The starting design was a 77-residue minibinder, modelled with its β-sheet lying against a patch of helices and loops on a polymerase beta nucleotidyltransferase domain-containing protein from Betaproteobacteria.

Target sequence: MINLDLLNELRRQIEILPIKTAYIFGSYATGTQTSDRDIDLLVITDDLSKIGAKAAFKPLGRKLNIKIDVLAISSAEFAAIDQTKEGFWSAVLKNAIPIKTE

Starting binder: MIEIIEEFFDDFILVTFSDKKNNTLQIAIDPKKETQQWMFLKKGKFIYKKDGKVKLTDKIFKEIVKKGKEEFIKKFQ

Predicted structure:
């Protein structure tokens, strides 16, 4: 079950950043999380580096006292994903919850 | 007053400069790839970024923090 306040805070942060698309994935998206303090976020951006995208969510993580783990990829990388192949990306995207689309 | 937070994560180093007006400079350093990204936010909104290379040593890190503070003051003061 998704905490609506957390979702709204994530949406606000995403809107101020050069991010095209974002999803929550992992245990939080599947409802198997052991706490609300670990959130996996998939971010599609052509403007932020992988570490820059991770860094951009650290202030929010501190504000909310949560760990936000960010996976960042480019638009080209996202478009190239074959969801029919079993593996990492099919697991990430199967239950991913969209929080921003273009 | 400028708040400076230095954080050392497993895969990158982050130095954050902020003030009471919600202005922010983030300097993210990848010591393995030898890269850095500077990101400026004015009143909480992204305005500018720049990318660069860096071969990190203790001396270079101290210089980055000093330069970061100087650039924060220049941009937002």

Binder Phe12 lay across target Ile51, Lys54, Ala55 and Lys58. Around it, binder Phe9 met Lys58, Leu14 covered Ala55 and Lys58, and Ala28 and Asp30 rested on Ile51. Binder Met39 touched target Leu17 and Ala56, while binder Phe46 sat on Pro18 and formed a backbone-to-backbone hydrogen bond with Ile16. The binder also made a salt bridge from Glu7 to Arg62, and hydrogen bonds from Gln26, Gln37 and Lys49 to target Ala55, Ser49 and Asp47, respectively.

All structures and binding effects here are computed and await experimental testing. Each round mutated the template, meaning the best design so far.

## Round 1

Gln26Met greatly improved predicted binding. On strand 3, glutamine had touched target Ala55 and hydrogen-bonded to its backbone, whereas methionine lay against target Ala56 and Pro59, a nonpolar surface that probably suits a flexible hydrophobic chain. Elsewhere, binder Gln37 and Met39 gained contact with target Leu48, Met39 left target Leu17, and Gln37 replaced binder Lys49 in bonding to the target's Asp47 backbone. This variant became the template.

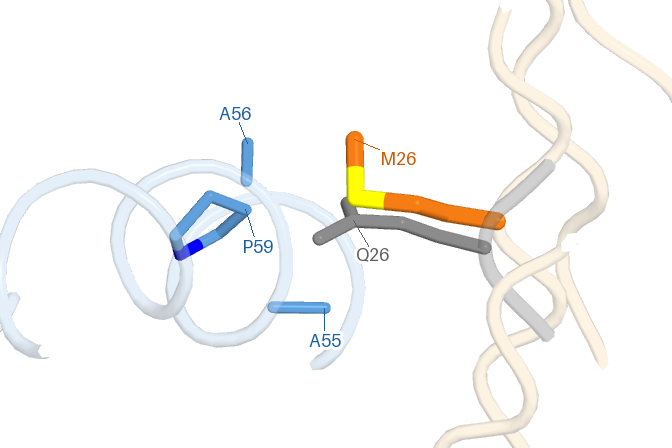
Gln26Met beside target Ala55, Ala56 and Pro59, with the old side chain gray, the new one orange and target residues blue. Only one of the repeated predictions is pictured each time, with dashes for its possible hydrogen bonds; the discussion ignores those that don't recur across predictions.

## Round 2

Leu14Glu scored far below the template. The strand 2 leucine had packed against target Ala55 and Lys58, and the variant could not be placed reliably. The cost of burying a carboxylate probably outweighed any attraction to the lysine.

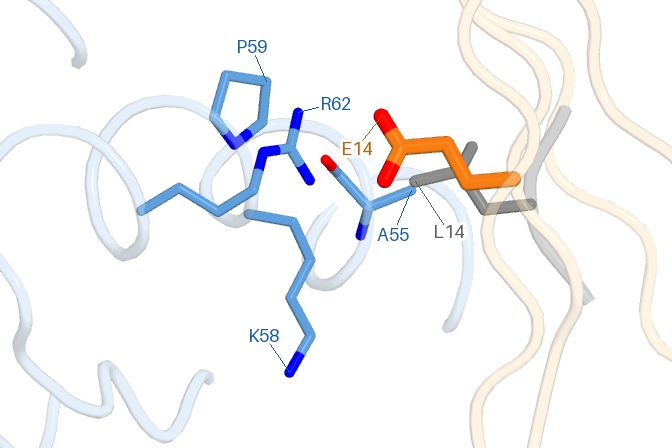
Leu14Glu with target Ala55, Lys58, Pro59 and Arg62.

## Round 3

With Gly44Val, the modelled interaction got weaker. The loop glycine had only grazed target Ile16, while valine packed against it. The added contact does not explain the loss, though a branched residue may have strained the loop.

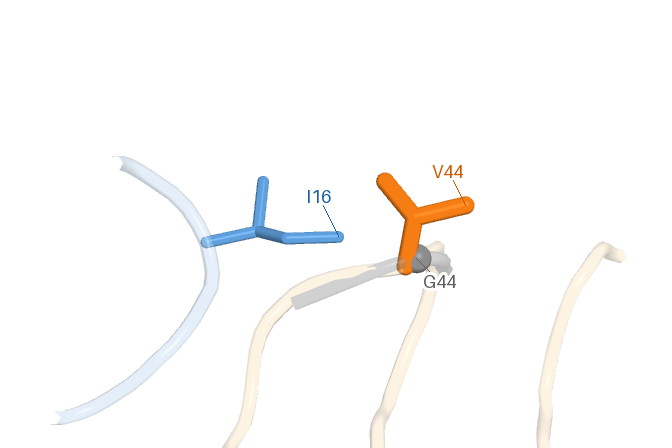
Gly44Val next to target Ile16.

## Round 4

Asp11Tyr with Lys49Arg sharply reduced predicted binding. Binder Asp11, in a loop, had brushed target Ile51 and Lys54, and Lys49 on strand 5 had leaned on target Asp47. Both replacements were larger, but no dependable complex emerged to show whether either caused crowding.

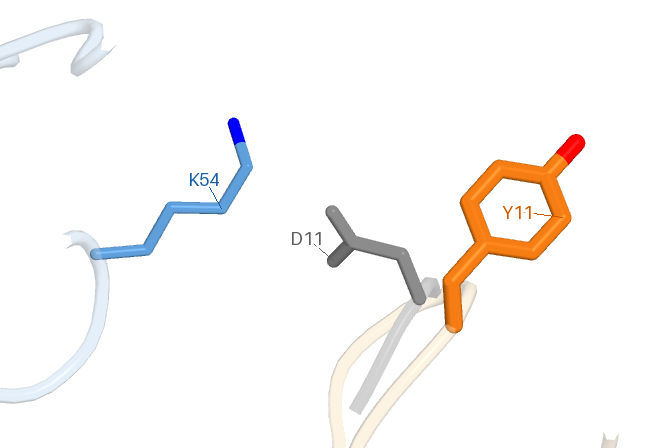
Asp11Tyr overlaid on the template's pose, near target Lys54.

## Round 5

Together, Phe12Trp and Phe46Met were predicted to be very harmful. The binder's position became uncertain. Tryptophan may have been too large for the loop's seat between target Ile51 and Lys58, or methionine a poor substitute for the ring on target Pro18.

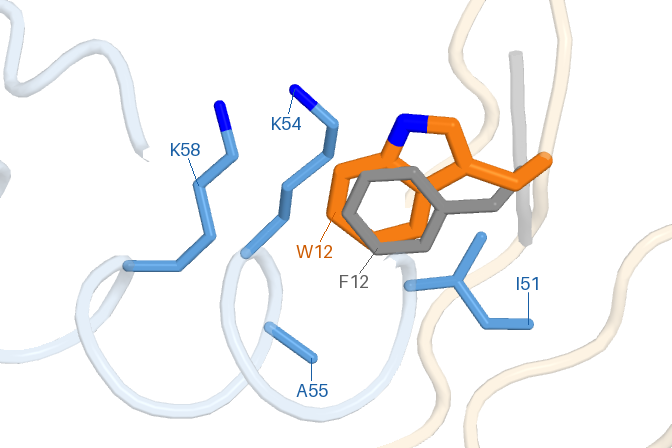
Phe12Trp overlaid on the template's pose, with target Ile51, Lys54, Ala55 and Lys58.

## Round 6

Met39Leu plus Asp58Lys scored above the template. On strand 4, leucine touched target Leu48 and Gly52, just as methionine had, and binder position 58 in helix 1 had no lasting target contact before or after. The contacts leave the gain unexplained. Leucine's lower flexibility or the changed surface charge could have helped, and both mutations were carried into the new template.

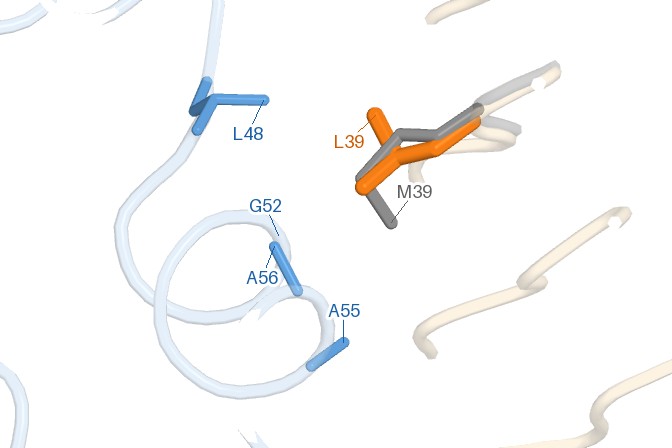
Met39Leu among target Leu48, Gly52, Ala55 and Ala56.

## Round 7

Predicted binding was reduced by Phe46Trp. This strand 5 residue kept its backbone bond to target Ile16 and its contact with Pro18, and now also reached Leu48. The larger ring may have fitted less comfortably, although the contacts showed no obvious penalty.

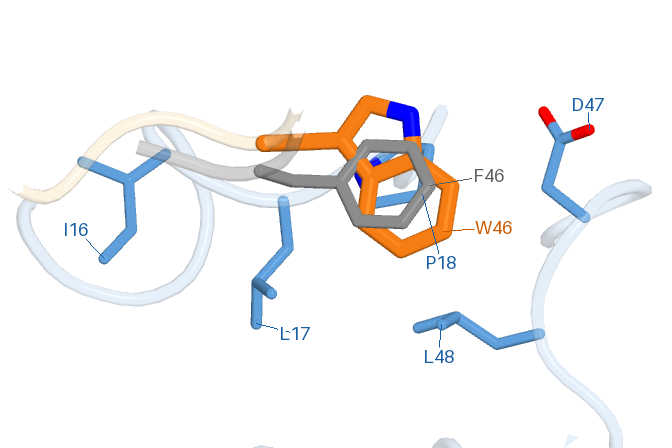
Phe46Trp with target Ile16, Pro18 and Leu48.

## Round 8

Lys75Val left predicted binding essentially unchanged and was not kept. Neither side chain at this helix 1 position engaged the target steadily, consistent with the neutral result.

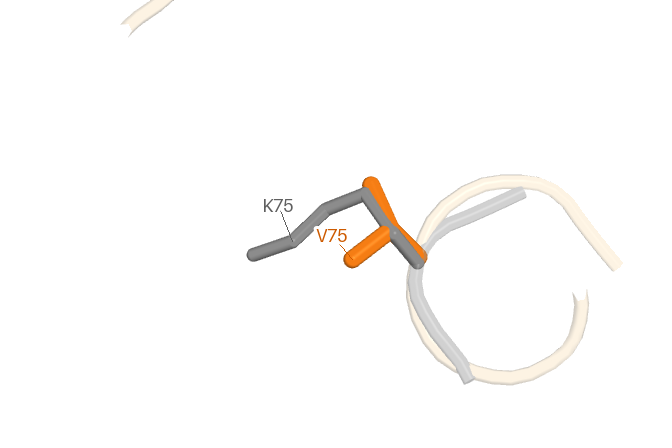
Lys75Val, with no target residue near enough to draw.

## Round 9

Phe9Ser weakened the modelled interaction. Serine lost the loop's contact with target Lys58, and binder Phe12 also let go of that lysine. The ring at position 9 probably covered the lysine's hydrocarbon stem and helped position Phe12.

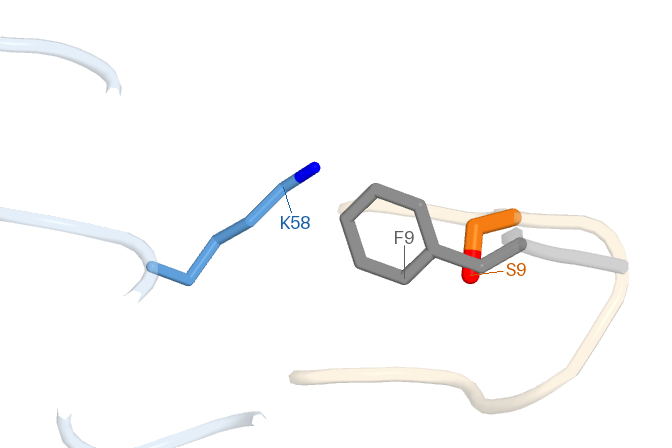
Phe9Ser beside target Lys58.

## Round 10

The Gln37Ile and Glu63Lys variant fell far below the template. Gln37 on strand 4 had hydrogen-bonded to the backbones of target Asp47 and Ser49 and to the Ser49 side chain, while packing against Leu48 and Ser49. Isoleucine, whose side chain cannot form such bonds, touched target Ile51 and Gly52 instead. Binder position 63 in helix 1 made no persistent contact either way, so the lost bonds were the likelier cause, though not an isolated one.

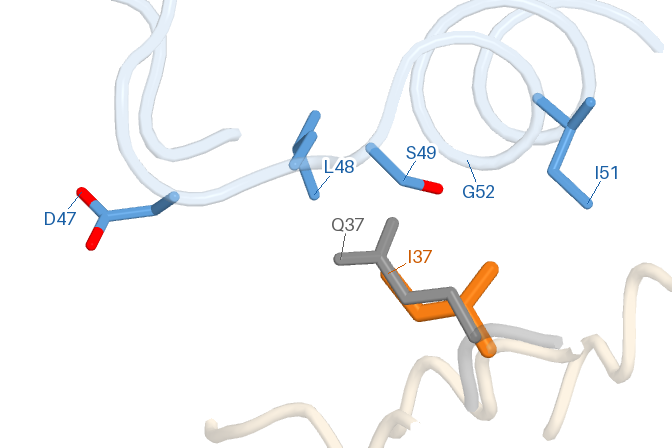
Gln37Ile with target Asp47, Ser49, Ile51 and Gly52.

## Round 11

Combining Glu7Trp with Ala28Asn greatly reduced predicted binding. No trustworthy arrangement was found. Tryptophan removed the strand 1 charge that had paired with target Arg62, and asparagine put a larger, polar group where strand 3 had met target Ile51. Either could have been responsible.

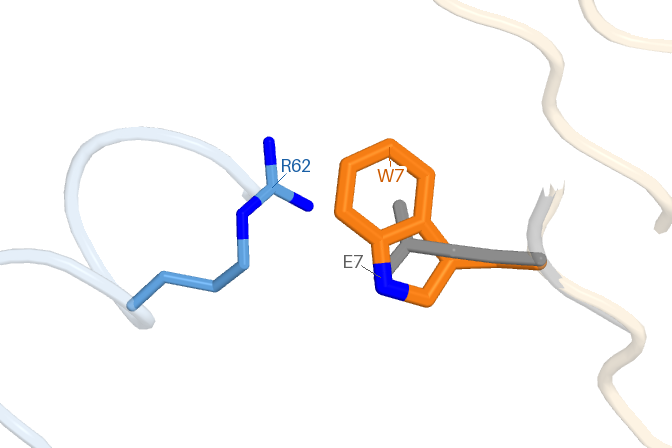
Glu7Trp overlaid on the template's pose, near target Arg62.

## Round 12

Leu14Trp with Lys49Arg made the modelled interaction much weaker. The binder sat differently, with Trp14 against target Leu71, Ile73, Ile81 and Trp89, and Arg49 touching target Thr84 and bonding to the Glu86 backbone. Tryptophan may not have fitted leucine's space beside target Ala55 and Lys58, but its effect was not separated from arginine's.

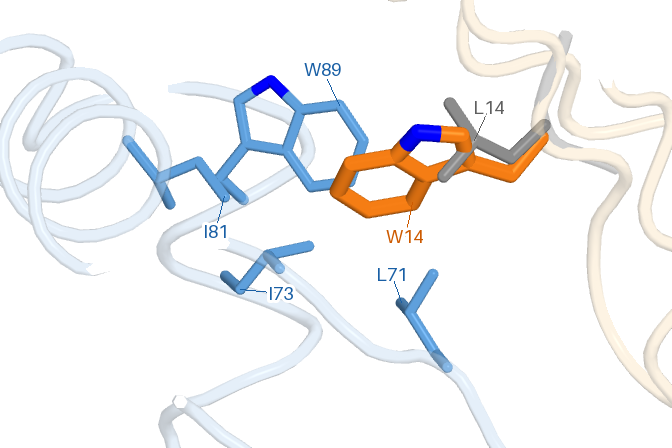
Leu14Trp with the old binder overlaid on the new pose, among target Leu71, Ile73, Ile81 and Trp89.

## Round 13

Phe9Tyr was predicted to be harmless, scoring about level with the template, which kept phenylalanine. Tyrosine preserved the contact with target Lys58 that serine had lost, suggesting that the ring mattered and the hydroxyl added little.

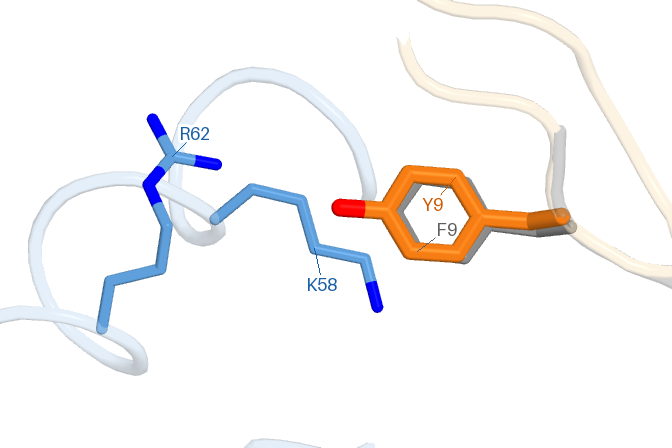
Phe9Tyr beside target Lys58 and Arg62.

## Round 14

Predicted binding dropped steeply with Gln37Ile and Leu41Lys. The model gave no clear placement for this pair of strand 4 mutations. Isoleucine again removed the amide that bonded to target Asp47 and Ser49, while lysine added charge where leucine had skimmed target Ile16. Their shares of the loss remained unknown.

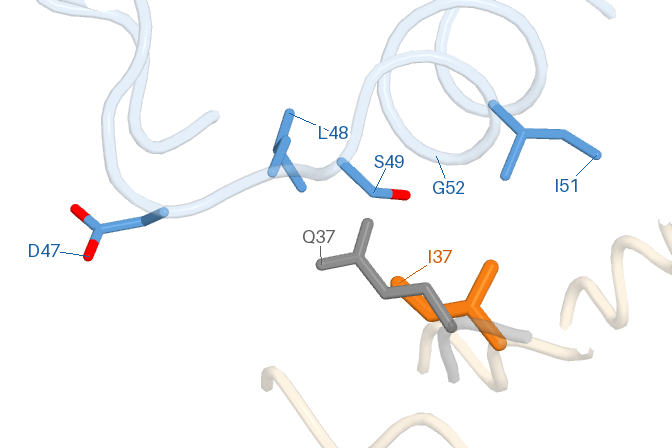
Gln37Ile near target Asp47, Leu48 and Ser49.

## Round 15

Asn22Gly scored about the same as the template and was not carried forward. This strand 3 position had no consistent target partner with either residue, so its side chain appeared dispensable.

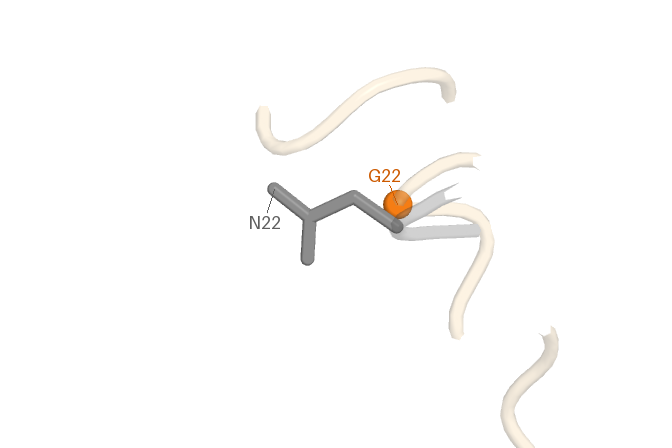
Asn22Gly, with no target residue within drawing distance.

## Round 16

Glu7Asn paired with Ala28Val scored far below the template. The complex could not be modelled with confidence. Neutral asparagine could not keep the salt bridge to target Arg62, and valine may have crowded target Ile51. As in round 11, the positions changed together, so neither could be singled out.

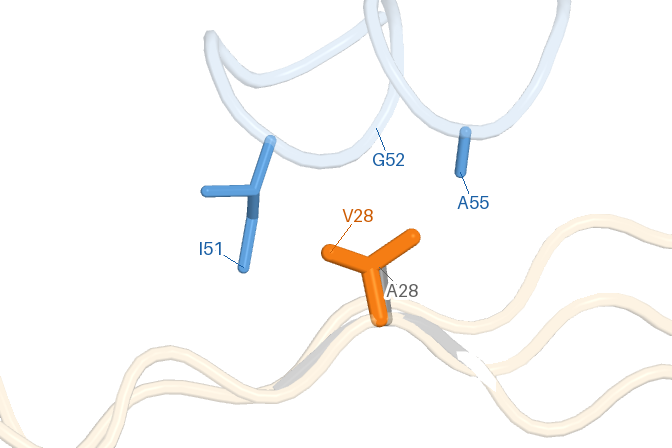
Ala28Val overlaid on the template's pose, with target Ile51, Gly52 and Ala55.

## Round 17

Gln37Leu was predicted to be severely harmful. No reliable binding mode remained. Leucine is close to glutamine in size but lacks its amide, so this single mutation supported the inference that the hydrogen bonds to target Asp47 and Ser49 anchored the binder.

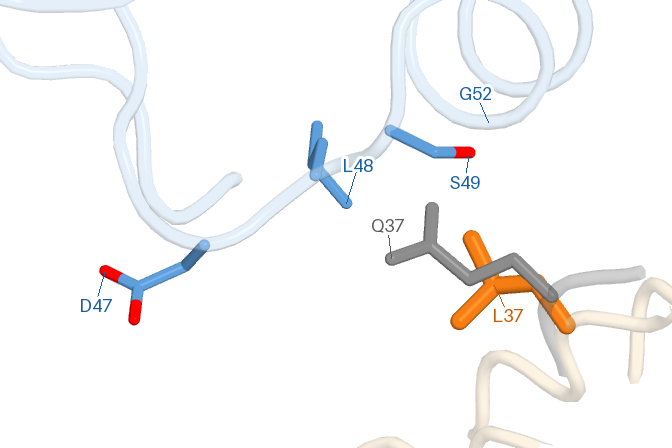
Gln37Leu with target Asp47, Leu48, Ser49 and Gly52.

## Round 18

With Phe12Glu and Phe46Trp, the modelled interaction got far weaker. Where the binder sat was unresolved. Phe46Trp alone had caused a smaller loss, which suggested further harm from replacing the Phe12 ring with a charge against target Ile51 and Ala55, despite the nearby Lys54 and Lys58.

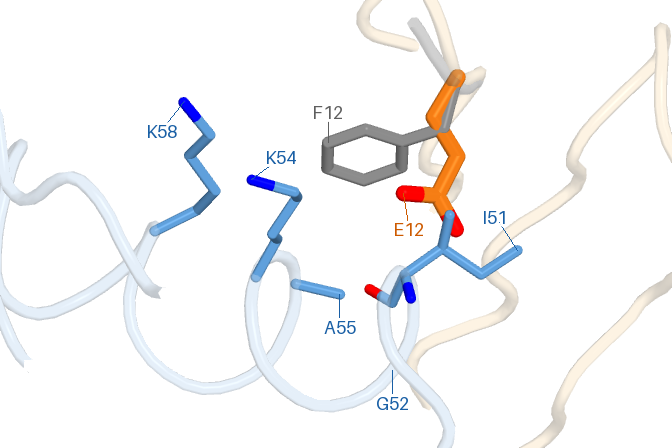
Phe12Glu overlaid on the template's pose, with target Ile51, Lys54, Ala55 and Lys58.

## Summary

The best design was the round 6 template, carrying Gln26Met, Met39Leu and Asp58Lys. It scored far above the start, and its interface was confidently predicted.

Final binder: MIEIIEEFFDDFILVTFSDKKNNTLMIAIDPKKETQQWLFLKKGKFIYKKDGKVKLTKKIFKEIVKKGKEEFIKKFQ

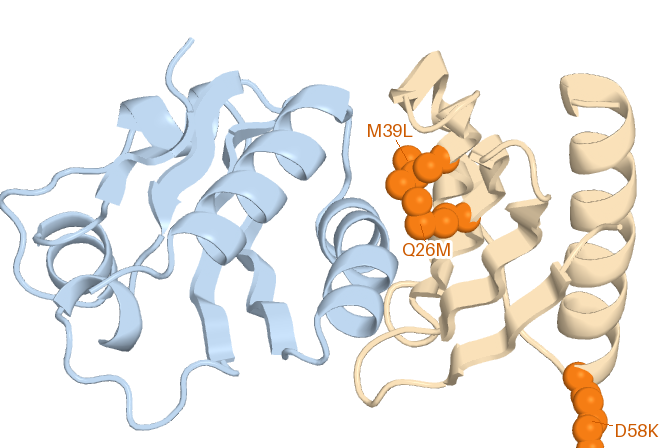
The final complex, with the target pale blue, the binder pale orange and the Gln26Met, Met39Leu and Asp58Lys side chains as orange spheres.

The predictions favor a closely fitted nonpolar face over the target's Ile51 to Pro59 stretch: methionine at binder position 26, leucine at 14, phenylalanine at 12, and phenylalanine or tyrosine at 9. Beside that face, they favor glutamine at 37 to hydrogen-bond with the target's Asp47 to Ser49 loop, phenylalanine at 46 on target Pro18, and glycine at 44. Paired mutations gave more tentative support to leucine at 39, a small alanine at 28, and glutamate at 7 opposite target Arg62.

On the binder, the predictions argue against acidic residues at 14 and probably 12, aliphatic replacements at 37, losing the ring at 9, and extra bulk at 44 or 46, even where it adds contact.